Biochemist: The target is the crossover junction endodeoxyribonuclease RuvC from candidate-phyla bacteria, possibly one domain of it: MIILGIDPGYDRCGFALLSKNISTSEFEVLDFGVITTNKNDIFQDRLCDLGNDISDIINKYSPTILAIEKMFWGANVNNAIRVAEARGVIEFLCRKSGCEIVEYAPTEIKSKLVGHGRAEKFQVQNVLQMRLGLQNIPQPDDAADALAIALLASEEMQN

The starting design is a 64-residue minibinder: MIVVPPDAYDRVAERFQEEQGKRTRYSGIPGFGTASVHTDDPEDVAALQEIYERVLAEEEAAQQ

Here is the predicted structure of the unmutated complex.
């Protein structure tokens, strides 16, 4: 079972590929990173760059599950709309490739991994390091956030 | 692509965008503390490497 975790955004989009052996419950981190787009490009070209990178990831790793962070509304409505459009691109490409899609609220990720929804970033990062057996805390933060989303999905998707 | 320490990625990527007007993609290797920084155009790798070397030199100078 291969899970693509996504911390969505159009300026920066965190991604992580996590493999889980269903029989042994053992994990392997296949890849993680961050996709950026050029802030000086028109938004539609930024979406294309994001989509092309997501397509490359799908082609390389063949994930069966997309785990992605839910939207919530903040003070900047225009930014929220653009992030929703980027999420639409990601969900379309993953669903078209055959992925099941699971969504998590930011507080849900912290609550389920750390034990409370107001967890500090370093607490989430420590849980990642410990559960995945990593020597180093994952960097940058966008990539670590995506890995946390993928880990939660892998632990919740029994059967 | 070039290989950088993960804590240098943001500074290198930001400088590359400022000077060249181009984006990057970062891909980590789990547990190894390095980052692969990719460009859309492989001909830009030399410019990216030069920018990384300048960022390092600036950081060494700032430590004095």
């Amino acid at each position: 079972m291969i899970i693509l975790g996504i911390d969505p955004g159009y300026d920066r989009c965190g991604f992580a590929l996590l493999s889980k052996n269903i029989s042994t419950s053992e994990f392997e981190v296949l890849d993680f990173g961050v996709i950026t787009t050029n802030k000086n490009d028109i938004f539609q070209d930024r979406l294309c760059d994001l989509g092309n990178d997501i397509s490359d990831i799908i082609n390389k790793y063949s994930p069966t599950i997309l785990a992605i962070e839910k939207m919530f509304w903040g003070a900047n409505v225009n930014n929220a709309i653009r992030v929703a459009e980027a999420r639409g691109v990601i969900e379309f490409l993953c669903r078209k490739s055959g992925c099941e899609i699971v969504e998590y609220a930011p507080t849900e990720i912290k609550s389920k991994l750390v034990g409370h929804g107001r967890a500090e970033k370093f607490q989430v990062q420590n849980v990642l390091q410990m559960r995945l057996g990593l020597q180093n805390i994952p960097q940058p933060d966008d990539a670590a956030d995506a890995l946390a989303i993928a880990l939660l999905a892998s632990e919740e998707m029994q059967n | 692509m070039i290989v950088v320490p993960p804590d240098a990625y943001d500074r290198v990527a930001e400088r590359f965008q400022e000077e060249q007007g181009k984006r990057t993609r970062y891909s980590g290797i789990p547990g190894f503390g390095t980052a692969s920084v990719h460009t859309d155009d492989p001909e830009d790798v030399a410019a990216l490497q030069e920018i990384y070397e300048r960022v390092l030199a600036e950081e060494e100078a700032a430590q004095q």

What is the site like?

Structural biologist: It follows the target strand from V29 to T36 into the T37–K39 loop. Around it lie hydrophobic F15, I57, L134, P140 and L147, basic R12, and acidic D49, D53 and D56. All structures and binding effects here are computed, not measured.

Biochemist: How does the first step, G21F with S27H, rate for binding?

Structural biologist: Harmful, by prediction. Binder loop position 21 and second-strand position 27 both gain rings, but neither this variant nor the start docks reliably, so contacts offer no explanation.

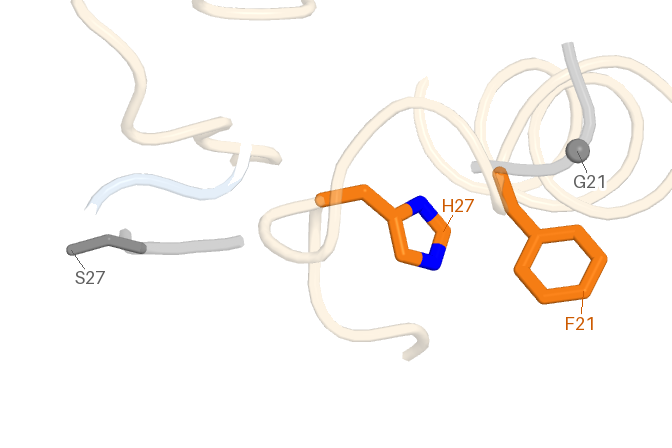
G21F and S27H, old binder overlaid on the new pose, with old side chains gray, new ones orange and no target residue (otherwise blue) near enough to draw. Each close-up shows one of several predicted models, with close polar atoms joined by dashes; the discussion ignores those that don't recur across predictions.

Biochemist: Is D10E, Q17L and G21R a gain, a loss or neutral?

Structural biologist: A predicted loss. These first-helix and loop mutations leave the placement unresolved, and the start remains the parent.

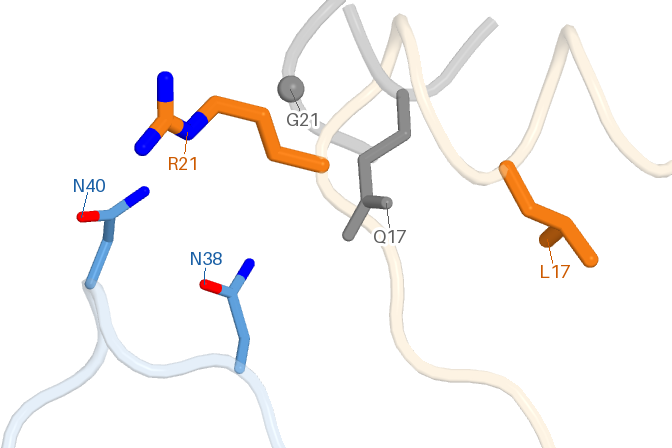
Q17L and G21R by target N38 and N40, old binder overlaid on the new pose.

Biochemist: Does F32E in the binder reduce affinity?

Structural biologist: No, modelled affinity rises, and this becomes the parent. The binder now has a defined pose, although the loop glutamate makes no lasting target contact that would explain it.

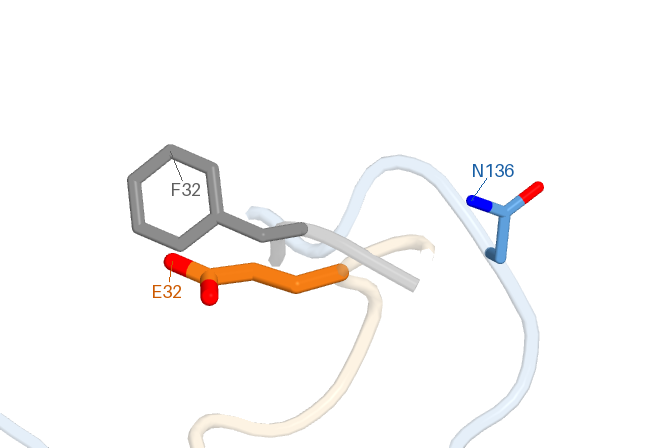
Binder F32E near target N136.

Biochemist: How would you rate Q17D, Y26F and G31I?

Structural biologist: Very harmful, the prediction says. In the parent, Q17 hydrogen-bonds to target N38, Y26 pairs its backbone with target V34, and the G31 backbone bonds to target N136. The variant has no reliable placement, and no single mutation can be blamed.

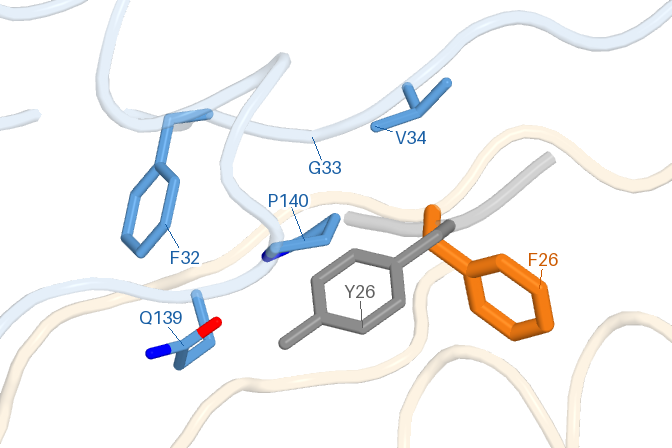
Y26F beside target G33, V34, Q139 and P140.

Biochemist: What label does P6E get?

Structural biologist: A computed gain, carried forward. The loop proline had no stable contact, and glutamate only grazes target F32, P138 and Q139. Binder G31 loses its bond to target N136, but binder I29 and P30 settle against target L30 and P138, so the benefit may be indirect.

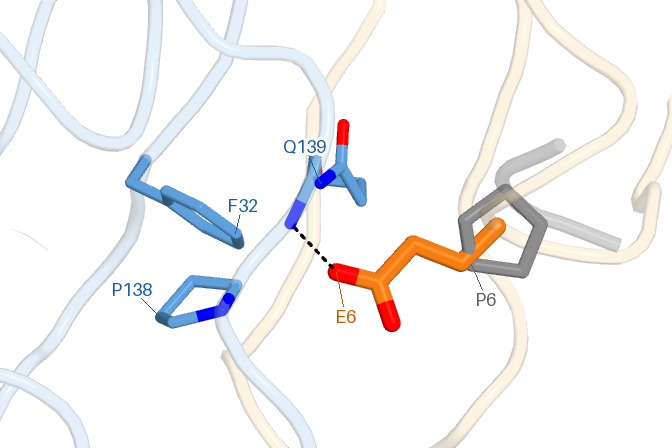
P6E near target F32, P138 and Q139.

Biochemist: Do Y26H, I29M and P30R weaken binding?

Structural biologist: Yes, predicted affinity falls sharply. Histidine keeps the tyrosine's contacts. However, binder I29 rested on target L30, and P30 on target V29, F32, P138 and L147, whereas their replacements only skim the surface. Lost hydrophobic packing in this loop is a plausible cause.

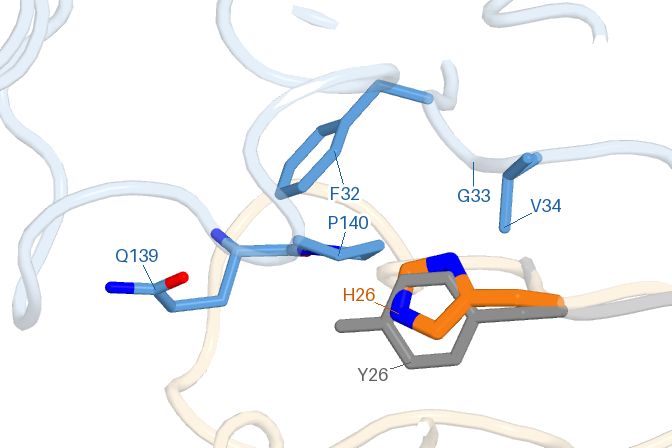
Y26H beside target G33, V34, Q139 and P140.

Biochemist: What is the rating for D10V, G28K and P30Y?

Structural biologist: Harmful, as modelled. Binder position 10 trades a salt bridge with target R12 for contact with target P140. K28 loses the backbone bond to target D31, and Y30 leaves target F32, P138 and L147 for L134. Any of these could contribute.

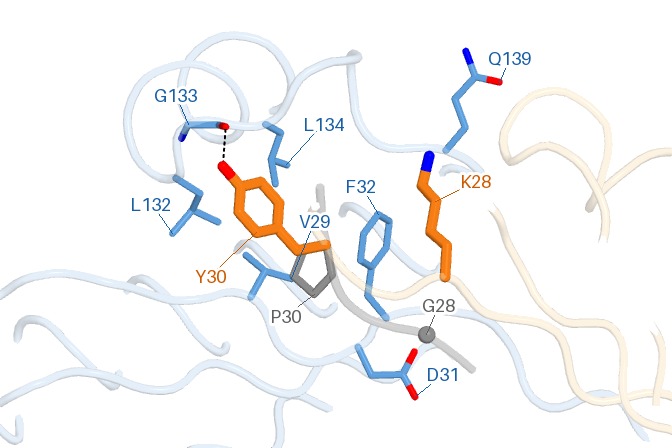
G28K and P30Y by target V29, D31, F32 and L134, old binder overlaid on the new pose.

Biochemist: Gain, loss or neutral for E6R with Y26H?

Structural biologist: An expected loss. Binder R6 lies against target F32 and bonds to the target Q139 backbone, but H26 gives up the tyrosine's bond there and its packing against target V34. Binder P30 also leaves target P138. The new contacts apparently do not compensate.

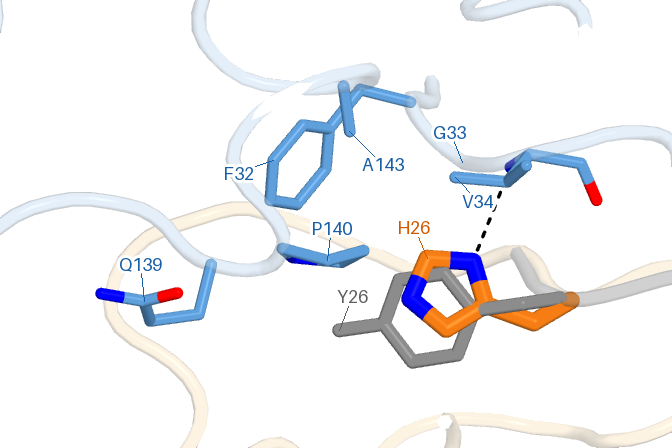
Y26H among target G33, V34, Q139 and P140.

Biochemist: Do V3E, P5D and Y26F lower affinity?

Structural biologist: No, computed affinity increases, and all three enter the parent. First-strand positions 3 and 5 stay off the interface. Binder F26 lacks the hydroxyl and the bond to target Q139, but retains backbone pairing with target V34 and sits against target F32, G33 and P140. The hydroxyl looks dispensable, though the credit cannot be divided.

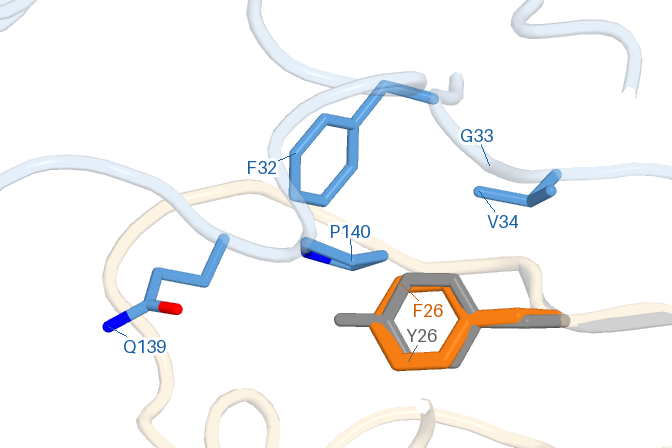
Y26F against target F32, G33, V34 and P140.

Biochemist: How do A8V and Y9V rate?

Structural biologist: Beneficial, by prediction, so both are kept. Binder Y9, in the first helix, touched target V34 and P140, while neither valine holds a contact. Binder F26 now meets target V34, D10 meets target P140, and Q17 bonds to the target T37 backbone. Perhaps removing the bulky ring lets its neighbours settle.

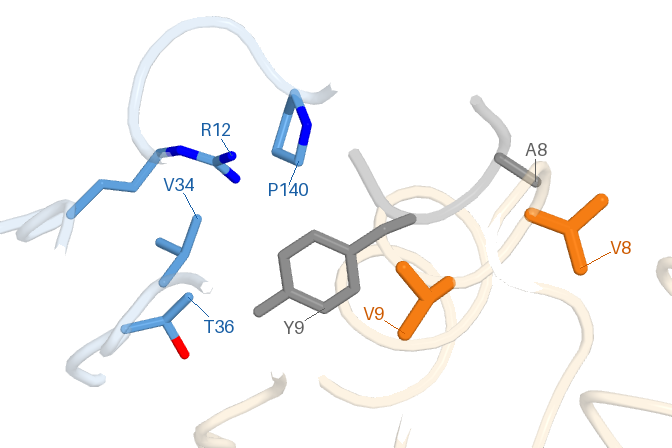
A8V and Y9V near target R12, V34, T36 and P140.

Biochemist: How would you label T39V?

Structural biologist: Neutral, as computed, so the parent stands. Neither side chain at this binder loop position engages the target, and binder Q17 shifts its hydrogen bond from target T37 to T36.

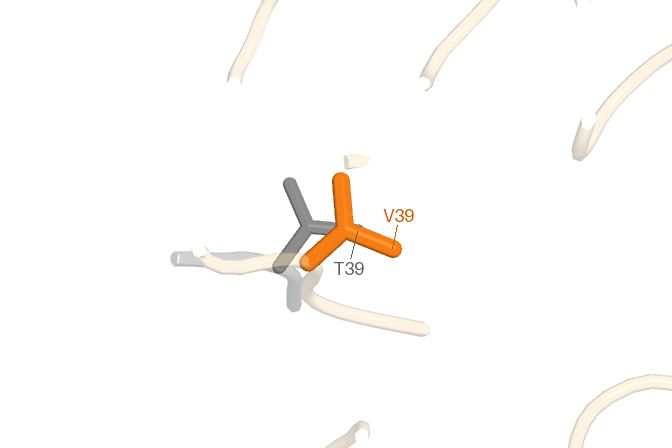
T39V, with no target residue near enough to draw.

Biochemist: Does F26K cost affinity?

Structural biologist: Yes, a large drop is predicted. The binder's ring lay against target V34 and P140, and with lysine no dependable pose remains. A flexible, charged side chain probably suits that nonpolar patch poorly.

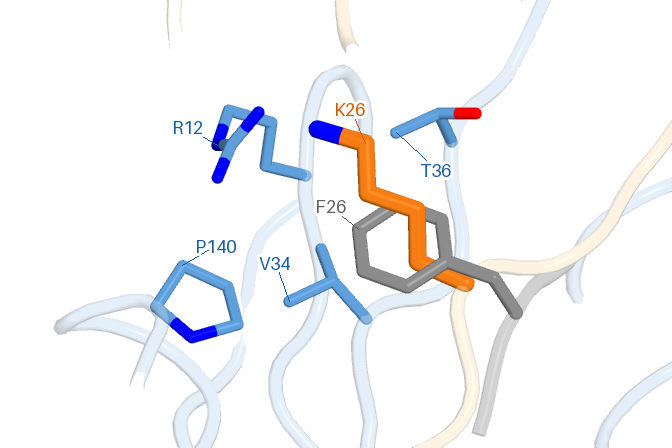
F26K by target R12, V34, T36 and P140.

Biochemist: Your rating for G28E with D40N?

Structural biologist: Harmful, the modelling suggests. Binder loop residue D40 sat near the like charges of target D49 and D53, and asparagine instead hydrogen-bonds to D49, which looks helpful. E28 keeps its backbone bonds but brings an acid near target D31, a possible cost. Binder Q17 also loses its bond to target T37.

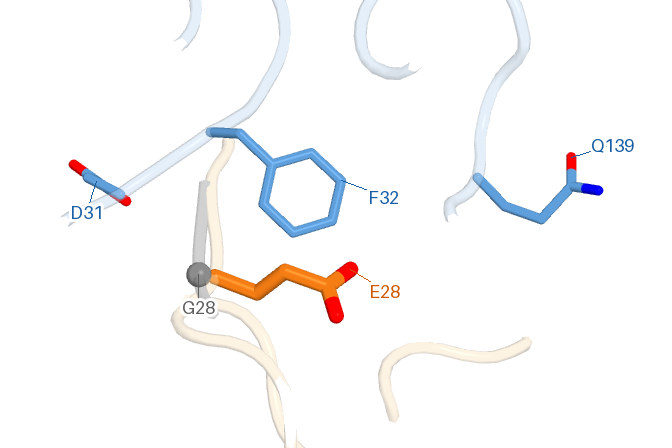
G28E beside target D31, F32 and Q139.

Biochemist: Is R23K a gain, a loss or neutral?

Structural biologist: A large predicted loss. This binder loop arginine forms salt bridges with target D49 and D53, bonds to the target T36 backbone and lies along T36 to N38. Lysine retains only the D53 bridge and contact with D49. Charge alone seems insufficient without the broad, hydrogen-bonding guanidinium group.

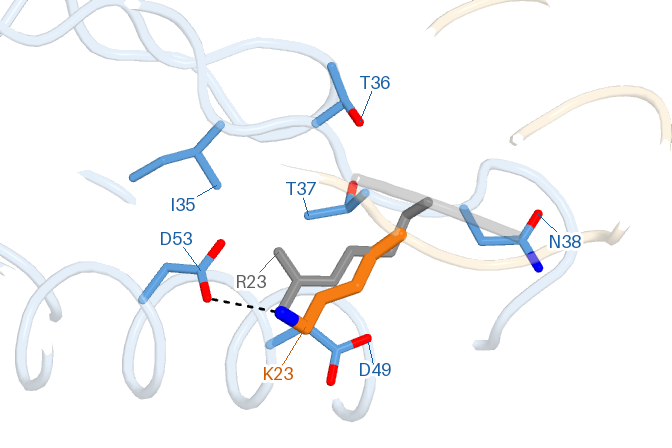
R23K among target T36, T37, N38, D49 and D53.

Biochemist: Does S27R reduce affinity?

Structural biologist: Yes, expected affinity drops steeply. The binder's serine fits against target F15 and hydrogen-bonds to target D31. With arginine the binder cannot be placed with confidence, perhaps because there is too little room.

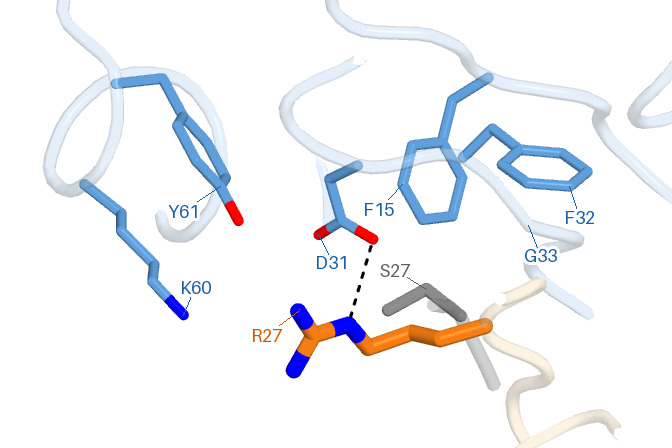
S27R near target F15, D31, K60 and Y61.

Biochemist: How does R25Y rate?

Structural biologist: Very harmful, as predicted. On the binder's second strand, arginine stretches across target F15 and I35 to form salt bridges with target D53 and D56. Tyrosine keeps only the I35 contact, and binder S27 loses its partners too. This spot seems to need both nonpolar reach and a positive tip.

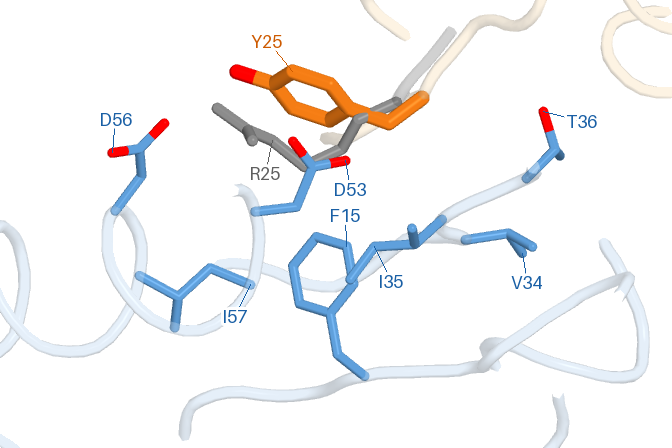
R25Y among target F15, I35, D53 and D56.

Biochemist: Which label fits F26Y with I29M?

Structural biologist: A large computed loss. Binder Y26 adds a hydrogen bond to target R12, but M29 moves from target L30 to V29. Binder S27 separates from target F15 and D31, and D10 from target P140. The strand may sit less well, through either mutation or both.

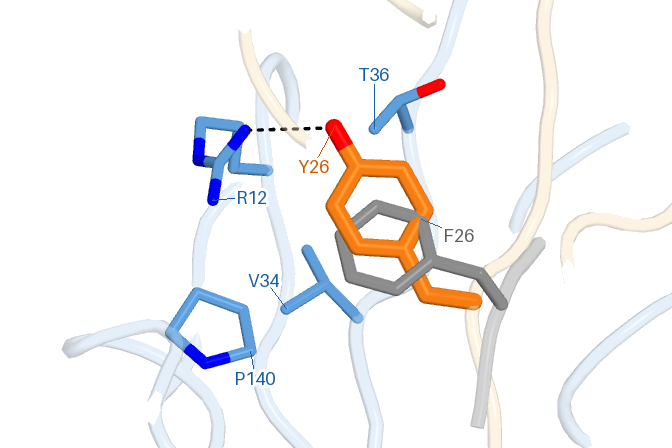
F26Y beside target R12, V34, T36 and P140.

Biochemist: Does G28Y weaken binding?

Structural biologist: Yes, modelled affinity falls greatly. The ring reaches target F32, G33, Q139 and P140, but the glycine's backbone bond to target D31 disappears. Binder S27 loses target F15 and D31, and R25 its bridge to target D56. Accommodating a side chain here probably disturbs the strand's fit.

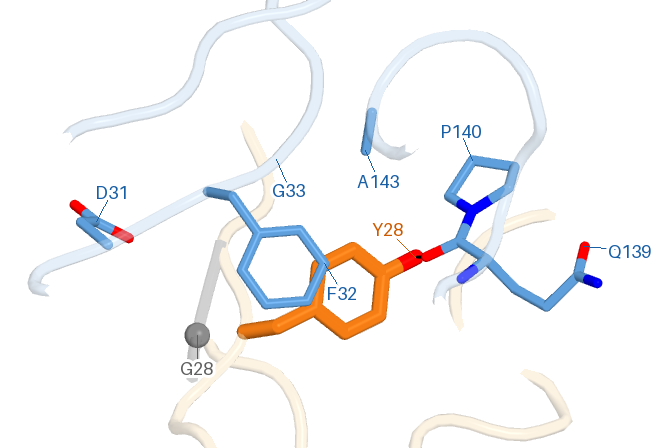
G28Y among target D31, F32, G33, Q139 and P140.

Biochemist: Which design comes out best overall?

Structural biologist: The one carrying V3E, P5D, P6E, A8V, Y9V, Y26F and F32E, predicted to bind far better than the start and with a confidently modelled interface: MIEVDEDVVDRVAERFQEEQGKRTRFSGIPGEGTASVHTDDPEDVAALQEIYERVLAEEEAAQQ

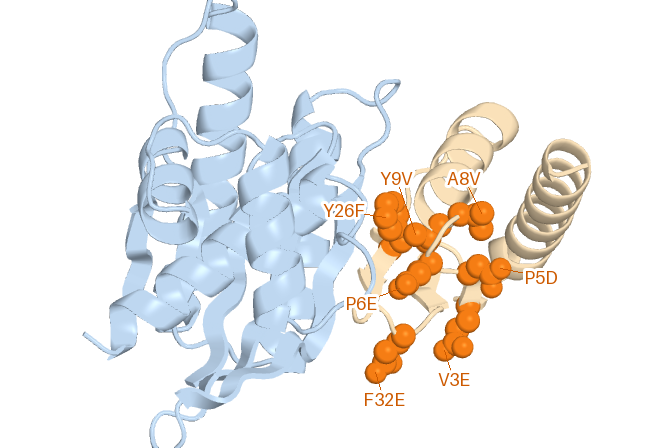
The final complex, target pale blue and binder pale orange, with side chains that differ from the start as orange spheres.

Biochemist: So what does this target want from a binder?

Structural biologist: The predictions favor backbone pairing along its strand, with binder T24, F26 and G28 bonded to target T36, V34 and F32. They favor arginines at binder positions 23 and 25 facing target D49, D53 and D56, phenylalanine at 26 over target V34 and P140, a small serine at 27 by target F15 and D31, and glycine at 28.

Evidence from combined mutations is less direct, but supports keeping binder I29 and P30 on the hydrophobic surface of target V29, L30, F32 and L134, and binder D10 beside target R12.

The predictions argue against lysine at 23 or 26, tyrosine at 25, and bulky side chains at 27 or 28. Extra contacts are not expected to help when they come at the expense of the paired strand's fit.